Q: A lone tryptophan sits in a loop at the binding site of our target, the regulatory protein RecX from Schleiferia thermophila.

The target sequence is: MDTDKLKTIRKSLTKYCSYRDRTLVEVKNYIKRFSLTHLEEDSLILELVESNLVDEYRFARHYASGKFRINGWGREKISYNLRQKGFSESIIRIALSEIDDEEYQIVLAKHIRAKKRQIHLKPGDERGKNKIIRHLISKGFEYELVRSALENNENL

The starting minibinder is: MSEKNYRKILIGVDLDTGEVDGFEITKETFEFLIATAGEYKTMKAELEGFHLYILQPEPNEIIVIDVDKDYVPTPEEHQKIAEEAIKKMREQ

The two are predicted to dock like this:
Amino acid sequence: MDTDKLKTIRKSLTKYCSYRDRTLVEVKNYIKRFSLTHLEEDSLILELVESNLVDEYRFARHYASGKFRINGWGREKISYNLRQKGFSESIIRIALSEIDDEEYQIVLAKHIRAKKRQIHLKPGDERGKNKIIRHLISKGFEYELVRSALENNENL
Amino acid sequence: MSEKNYRKILIGVDLDTGEVDGFEITKETFEFLIATAGEYKTMKAELEGFHLYILQPEPNEIIVIDVDKDYVPTPEEHQKIAEEAIKKMREQ
Repeated sequence: MDTDKLKTIRKSLTKYCSYRDRTLVEVKNYIKRFSLTHLEEDSLILELVESNLVDEYRFARHYASGKFRINGWGREKISYNLRQKGFSESIIRIALSEIDDEEYQIVLAKHIRAKKRQIHLKPGDERGKNKIIRHLISKGFEYELVRSALENNENL
Repeated sequence: MSEKNYRKILIGVDLDTGEVDGFEITKETFEFLIATAGEYKTMKAELEGFHLYILQPEPNEIIVIDVDKDYVPTPEEHQKIAEEAIKKMREQ
């Protein structure tokens, strides 16, 4: 590949990665537009990683934290969406470790209390409890944790 | 059936924004959703080999579960499933 073509491609990749954090899958898909050999693609991707323009751990950690704290997502929804973005299970596990287990339980209990107030849940209202469980399942919280947290809250 | 080789995917649709998200659910979660289906609006649909349970746990939210697929749907498949679920809801 001539040097001028390669310089143009590097400038495009740098601009693409600088606009926002990109996953390796996004970069690999973007780079296909240049019709490069696998060796050329791997070399350019390595350059991006070595220059910290692509940092999968940073992306995944920020993604998990934001989805949990801002969007109210549980771990199952966070992990699935990271997997869809092409992250390995090891990176996903590290990203989820940014969410402390105790903090996770506290936030889950907060969501349960807020939903109980919204629907005016009364003791013995099994349908109302199921509505809360389904709501939190839809946010990606683990069924067993939601059920357990709801039972503990009821006993108070 | 709580192991990773049990691949039930829950697809969520926000009817206010049109956003579509998804995630894997355990066998226990799937069984709970089906066992409580009589407590809310539930419909069935077929789409290109997907056998869909369409649930509306909230007025502004649809949950779609494919009972047959043993793989993670593509983003295009997520969108097609969401569109079919919305269509089924509107036919009611």

How do they meet?

A: Binder strand 2 lies against target Trp73, Lys77 and Tyr80, while binder helix 1 covers target Arg134, Ile137 and Tyr143. All structures here are modelled, and every binding outcome is a prediction from the modelled interface, not a measurement.

Q: What does Glu39Asp do in binder helix 1?

A: It brings a predicted gain and becomes the incumbent. Glutamate packs against target Arg127 and Asn130, hydrogen-bonds to Asn130 and forms a salt bridge with Arg134; the shorter aspartate only grazes Arg127 and Asn130. Binder Pro75 picks up target Gln84, while binder Tyr40 leaves Arg134. These contacts do not explain the gain.

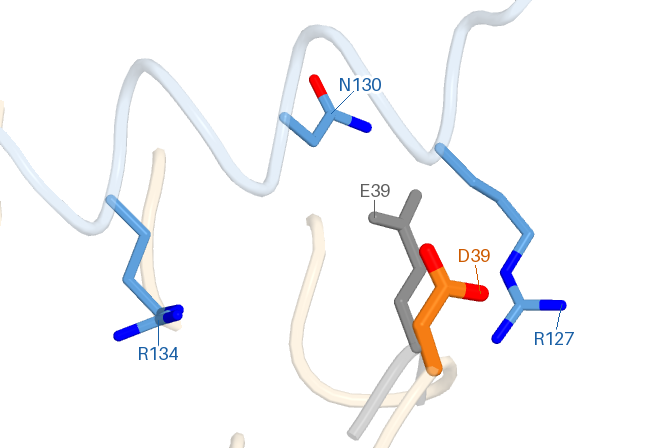
Glu39Asp is shown with the old side chain gray, the new one orange, and target Arg127, Asn130 and Arg134 blue. Dashes in these pictures mark polar contacts in a single prediction; the text follows the consensus of the predictions, so the two can differ.

Q: And Phe23Tyr, in strand 2?

A: This variant ranks worse than the incumbent. Phenylalanine nestles among target Glu76, Lys77, Tyr80, Ser138 and Gly140. The added hydroxyl may be hard to accommodate there, but the variant cannot be placed reliably, so its contacts are unknown.

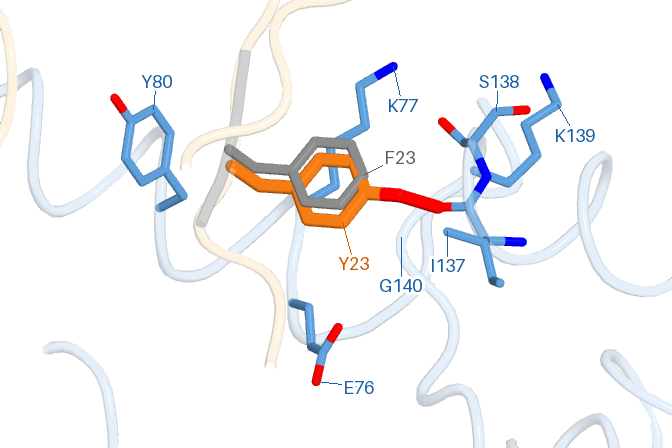
Phe23Tyr is shown with target Glu76, Lys77, Tyr80, Ser138 and Gly140.

Q: What about Phe32Met, in helix 1?

A: Computed binding goes down sharply. The ring rests against target Asn130, Ile133, Ile137 and Tyr143. Flexible methionine may be a poor substitute for that broad face, though its modelled placement is too uncertain to tell.

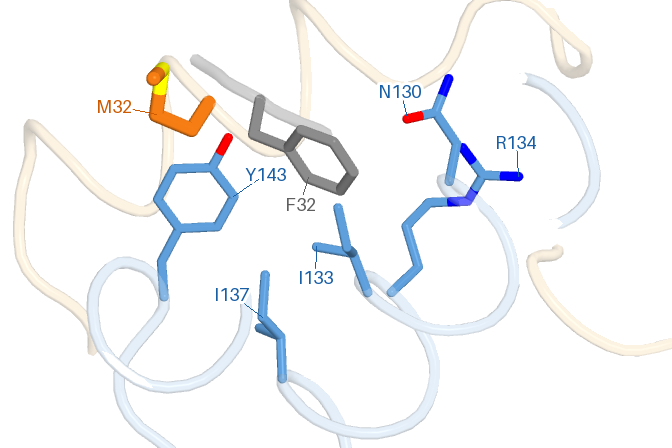
Phe32Met appears with target Asn130, Ile133, Arg134, Ile137 and Tyr143.

Q: How does the loop edit Glu58Leu fare?

A: The predicted effect is negative. Glutamate forms salt bridges with target Lys131 and Arg134, whereas leucine merely brushes target Lys115 and His135. Losing the charge pairing probably outweighs the contacts gained elsewhere, including those of binder Leu10 and Ile63 with target Ser138.

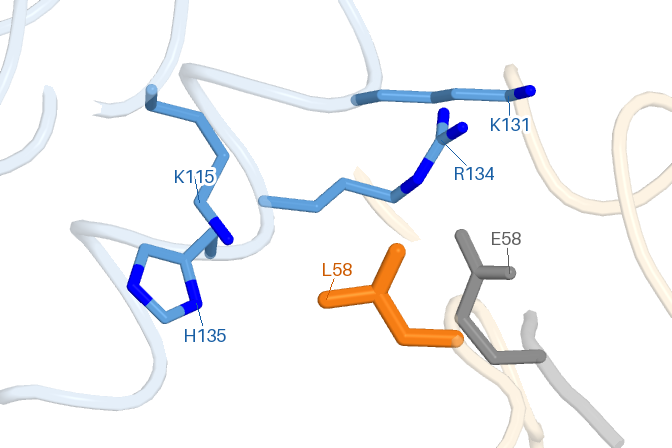
Glu58Leu is drawn with target Lys115, Lys131, Arg134 and His135.

Q: What happens with Glu24Tyr, in strand 2?

A: It gives a predicted loss. Both side chains lie against target Tyr80. Binder Glu28 and Thr29 gain contact with target Tyr143, and binder Tyr40 with target Arg134, so the contacts leave the loss unexplained.

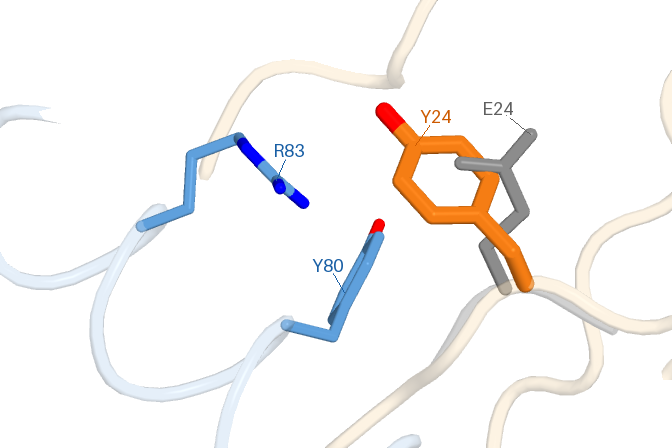
Glu24Tyr is shown with target Tyr80 and Arg83.

Q: And Asp66Thr, in strand 5?

A: Computed binding goes up, and the edit joins Glu39Asp in the incumbent. Neither residue touches the target consistently. Elsewhere, binder Asp39 gains a salt bridge to target Arg127 and binder Tyr40 returns to target Arg134, while binder Pro73 loses a backbone hydrogen bond to target Gln84. The benefit is presumably indirect.

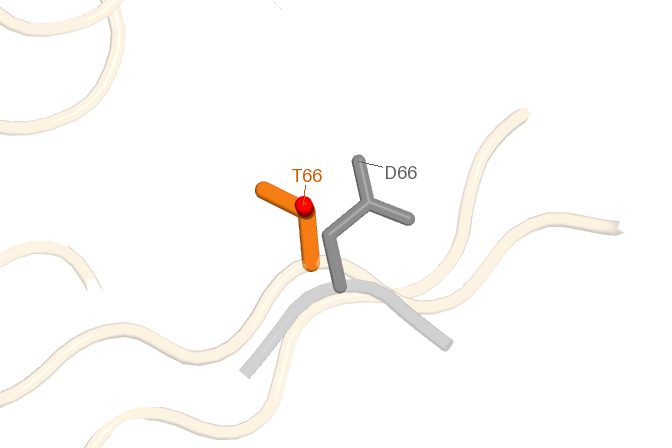
Asp66Thr is shown with no target residue near enough to draw.

Q: What does Phe32Tyr do in helix 1?

A: It ranks far worse. Tyrosine keeps target Ile133, Ile137 and Tyr143, but trades packing on Asn130 for a hydrogen bond and loses Arg134. Binder Leu33 and Thr36 also gain contacts. The partly hydrophobic patch seems to suit an unsubstituted ring, even when a polar one finds a partner.

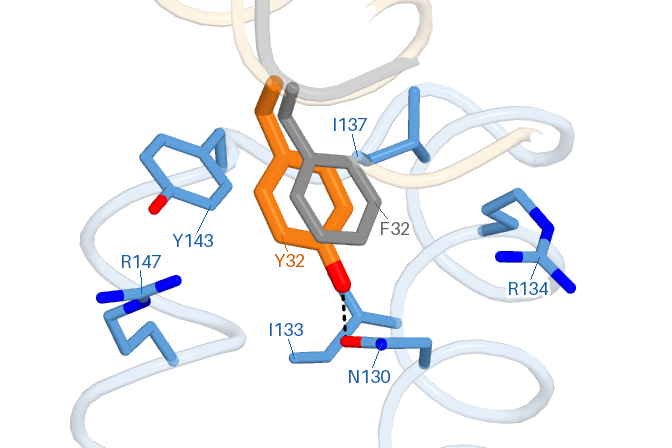
Phe32Tyr appears with target Asn130, Ile133, Arg134, Ile137, Tyr143 and Arg147.

Q: How about Ile9Arg, in strand 1?

A: The predicted loss is large. Isoleucine leans on target Tyr80, which arginine hardly reaches. A long, charged side chain probably fits poorly in place of this compact hydrophobic one.

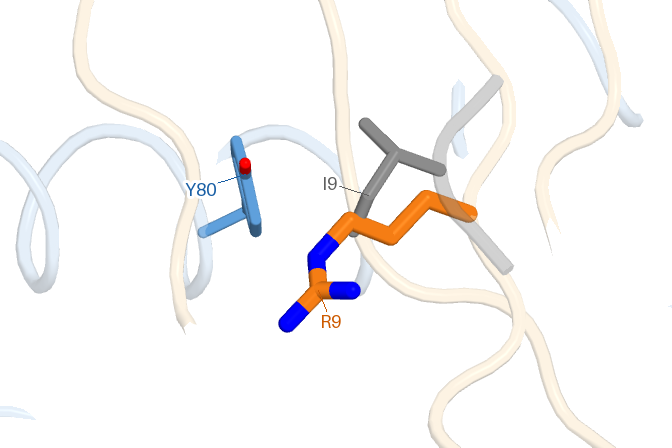
Ile9Arg is drawn with target Tyr80.

Q: And the loop edit Thr74Ser?

A: Computed binding is essentially unchanged, so the incumbent keeps threonine. Neither residue makes a lasting target contact, which may be why removing a methyl group matters little.

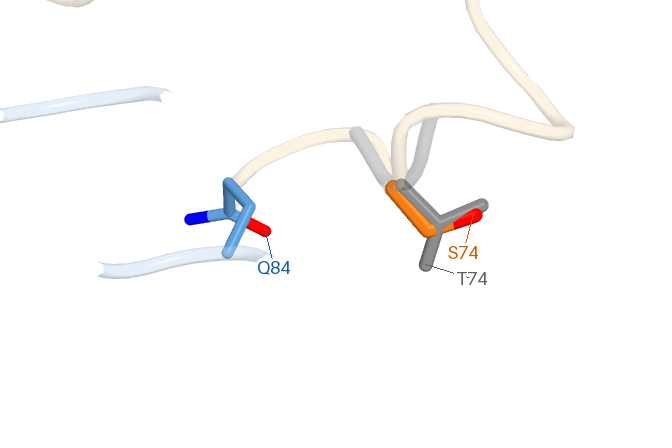
Thr74Ser is shown with target Gln84.

Q: What comes of Glu61Leu, in strand 5?

A: The predicted effect is neutral, and the edit is not kept. Either side chain only skims target Ser138. Binder Leu33 gains target Ile137, perhaps offsetting the contacts lost between binder Ile9 and target Tyr80 and between binder Glu58 and target Lys131.

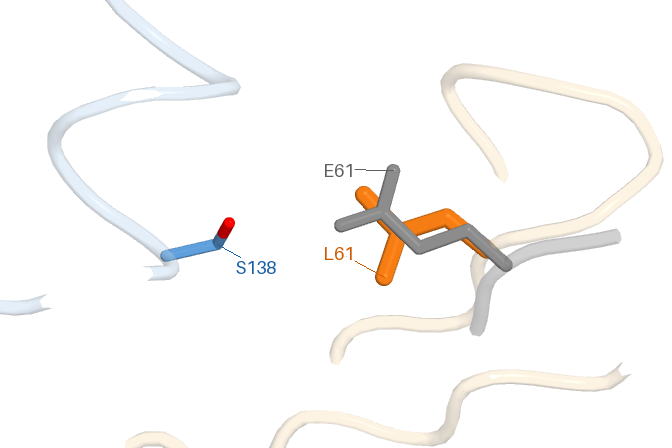
Glu61Leu appears with target Ser138.

Q: How does Ile9Phe fare in strand 1?

A: It ranks worse. Phenylalanine meets target Tyr80 as isoleucine does, and binder Tyr40 and Glu58 gain polar contacts with target Arg134 and Lys115, respectively. The contacts offer no clear cause, although this and the arginine variant suggest that a compact, branched residue suits the strand.

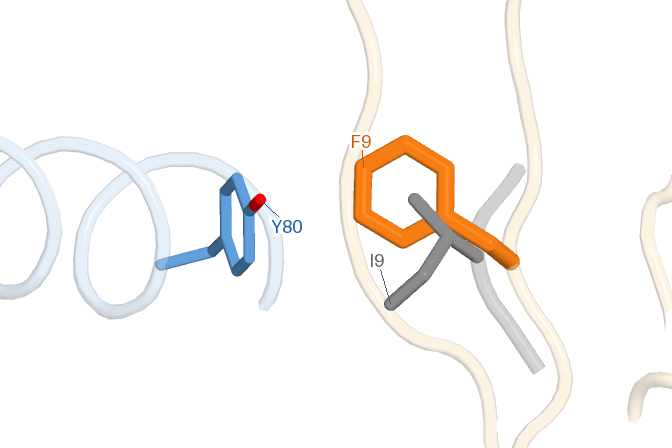
Ile9Phe is drawn with target Tyr80.

Q: What about Thr29Ser, in helix 1?

A: The predicted effect is positive, and the incumbent now carries it alongside Glu39Asp and Asp66Thr. Serine preserves threonine's contact with target Ile137, and binder Leu10 gains target Ser138. Removing the methyl group may let the binder settle differently, but the contacts do not establish a cause.

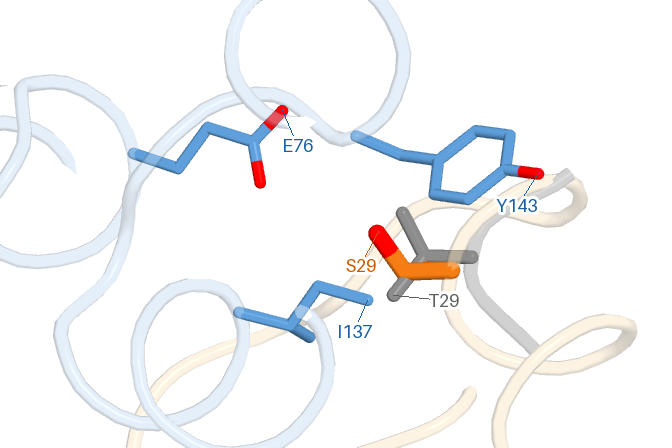
Thr29Ser is shown with target Glu76, Ile137 and Tyr143.

Q: And Phe32Ile, in the same helix?

A: Computed binding goes down steeply. Isoleucine retains target Ile137 and Tyr143 but gives up Asn130, Ile133 and Arg134, apparently unable to span the patch. Binder Pro57 also loses target Arg134, and binder Glu28 comes near the like-charged target Glu144.

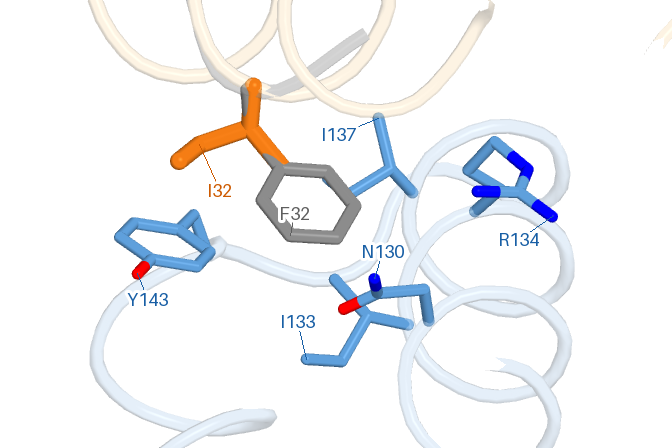
Phe32Ile appears with target Asn130, Ile133, Arg134, Ile137 and Tyr143.

Q: What does Phe23Leu do in strand 2?

A: This variant ranks far worse. Leucine holds none of the ring's contacts with target Glu76, Lys77, Tyr80, Ser138 and Gly140. The whole binder shifts, its Leu10 leaving target Ser138 and its Phe32 leaving target Arg134. That suggests the ring anchors the binder's orientation.

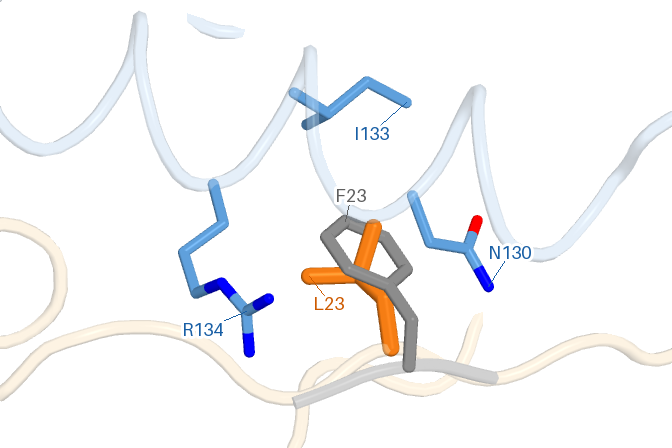
Phe23Leu is shown with the old binder laid onto the new pose, alongside target Asn130, Ile133 and Arg134.

Q: How about Phe32Leu, in helix 1?

A: The predicted effect is strongly negative. Leucine keeps target Ile133 and Tyr143 but loses Asn130, Arg134 and Ile137, while binder Glu28 gains Tyr143. Taken with methionine, tyrosine and isoleucine, this implies that the patch favors both a ring's breadth and a nonpolar edge.

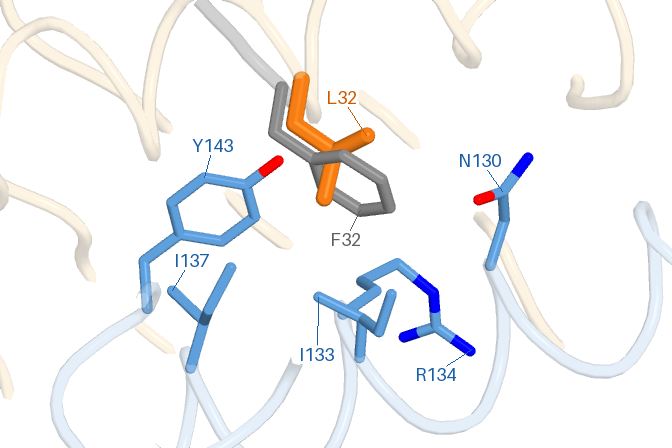
Phe32Leu is drawn with target Asn130, Ile133, Arg134, Ile137 and Tyr143.

Q: What happens with Leu10Met, in strand 1?

A: It ranks about level, so leucine stays. Both residues touch target Ser138. Binder Glu28 gains target Tyr143, while binder Asp21 loses its packing against target Lys77 and binder Gly22 its backbone hydrogen bond to target Asn81.

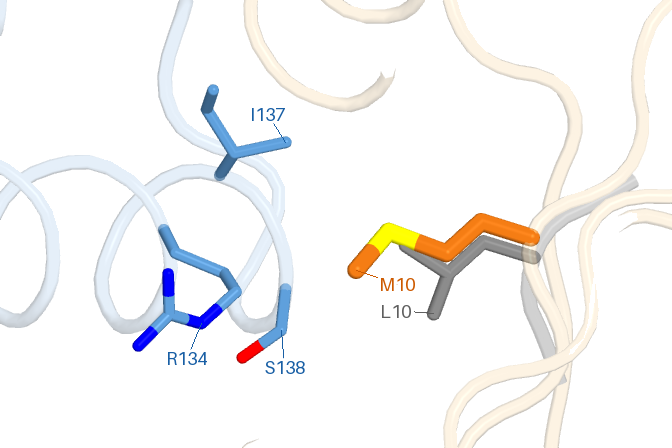
Leu10Met appears with target Arg134, Ile137 and Ser138.

Q: And Ser29Ala, in helix 1?

A: Computed binding holds about steady, and serine remains. Alanine also sits against target Ile137, and binder Glu28 gains target Tyr143. Small size seems to matter more here than the hydroxyl.

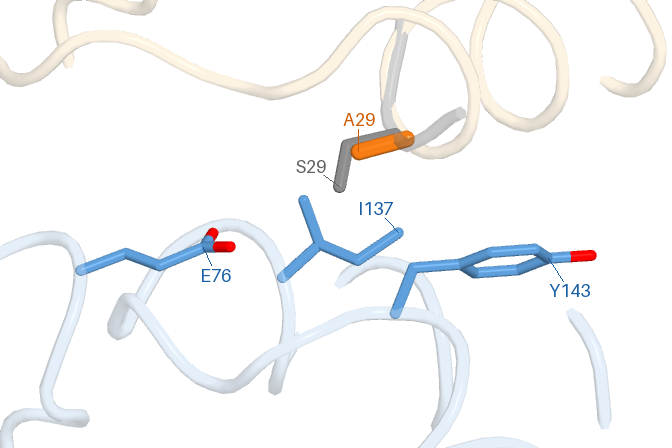
Ser29Ala is shown with target Glu76, Ile137 and Tyr143.

Q: Which design is best overall?

A: The one combining Thr29Ser, Glu39Asp and Asp66Thr. It ranks far better than the start in predicted binding, and its interface is modelled with confidence.

Its sequence is: MSEKNYRKILIGVDLDTGEVDGFEITKESFEFLIATAGDYKTMKAELEGFHLYILQPEPNEIIVITVDKDYVPTPEEHQKIAEEAIKKMREQ

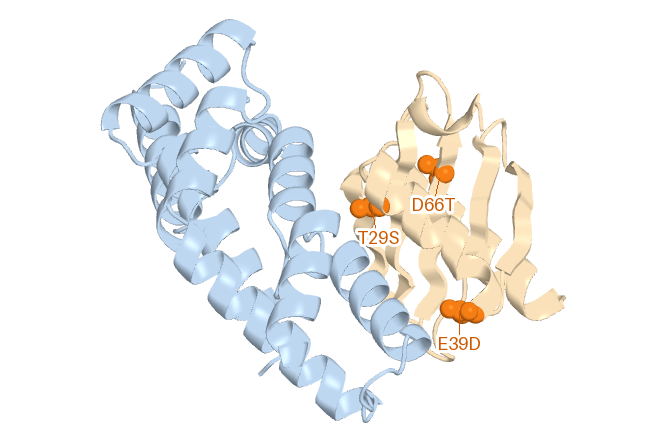
The final complex has the target in pale blue and the binder in pale orange, with Thr29Ser, Glu39Asp and Asp66Thr as orange spheres.

Q: What does this target want from a binder?

A: The predictions favor two phenylalanine anchors: binder Phe23 among target Glu76, Lys77, Tyr80, Ser138 and Gly140, and binder Phe32 across target Asn130, Ile133, Arg134, Ile137 and Tyr143. Around them, they favor a small serine or alanine at binder position 29, aspartate at 39 near target Arg127, and threonine at 66, away from the interface. Binder Asp21 supplies a further modelled salt bridge, to target Lys77.

They disfavor replacing either anchor with tyrosine or with the nonaromatic residues tried. They also favor keeping binder Ile9 over arginine or phenylalanine, Glu24 over tyrosine, and Glu58 over leucine. On this positively charged site, extra bulk or extra contacts alone do not ensure a predicted gain.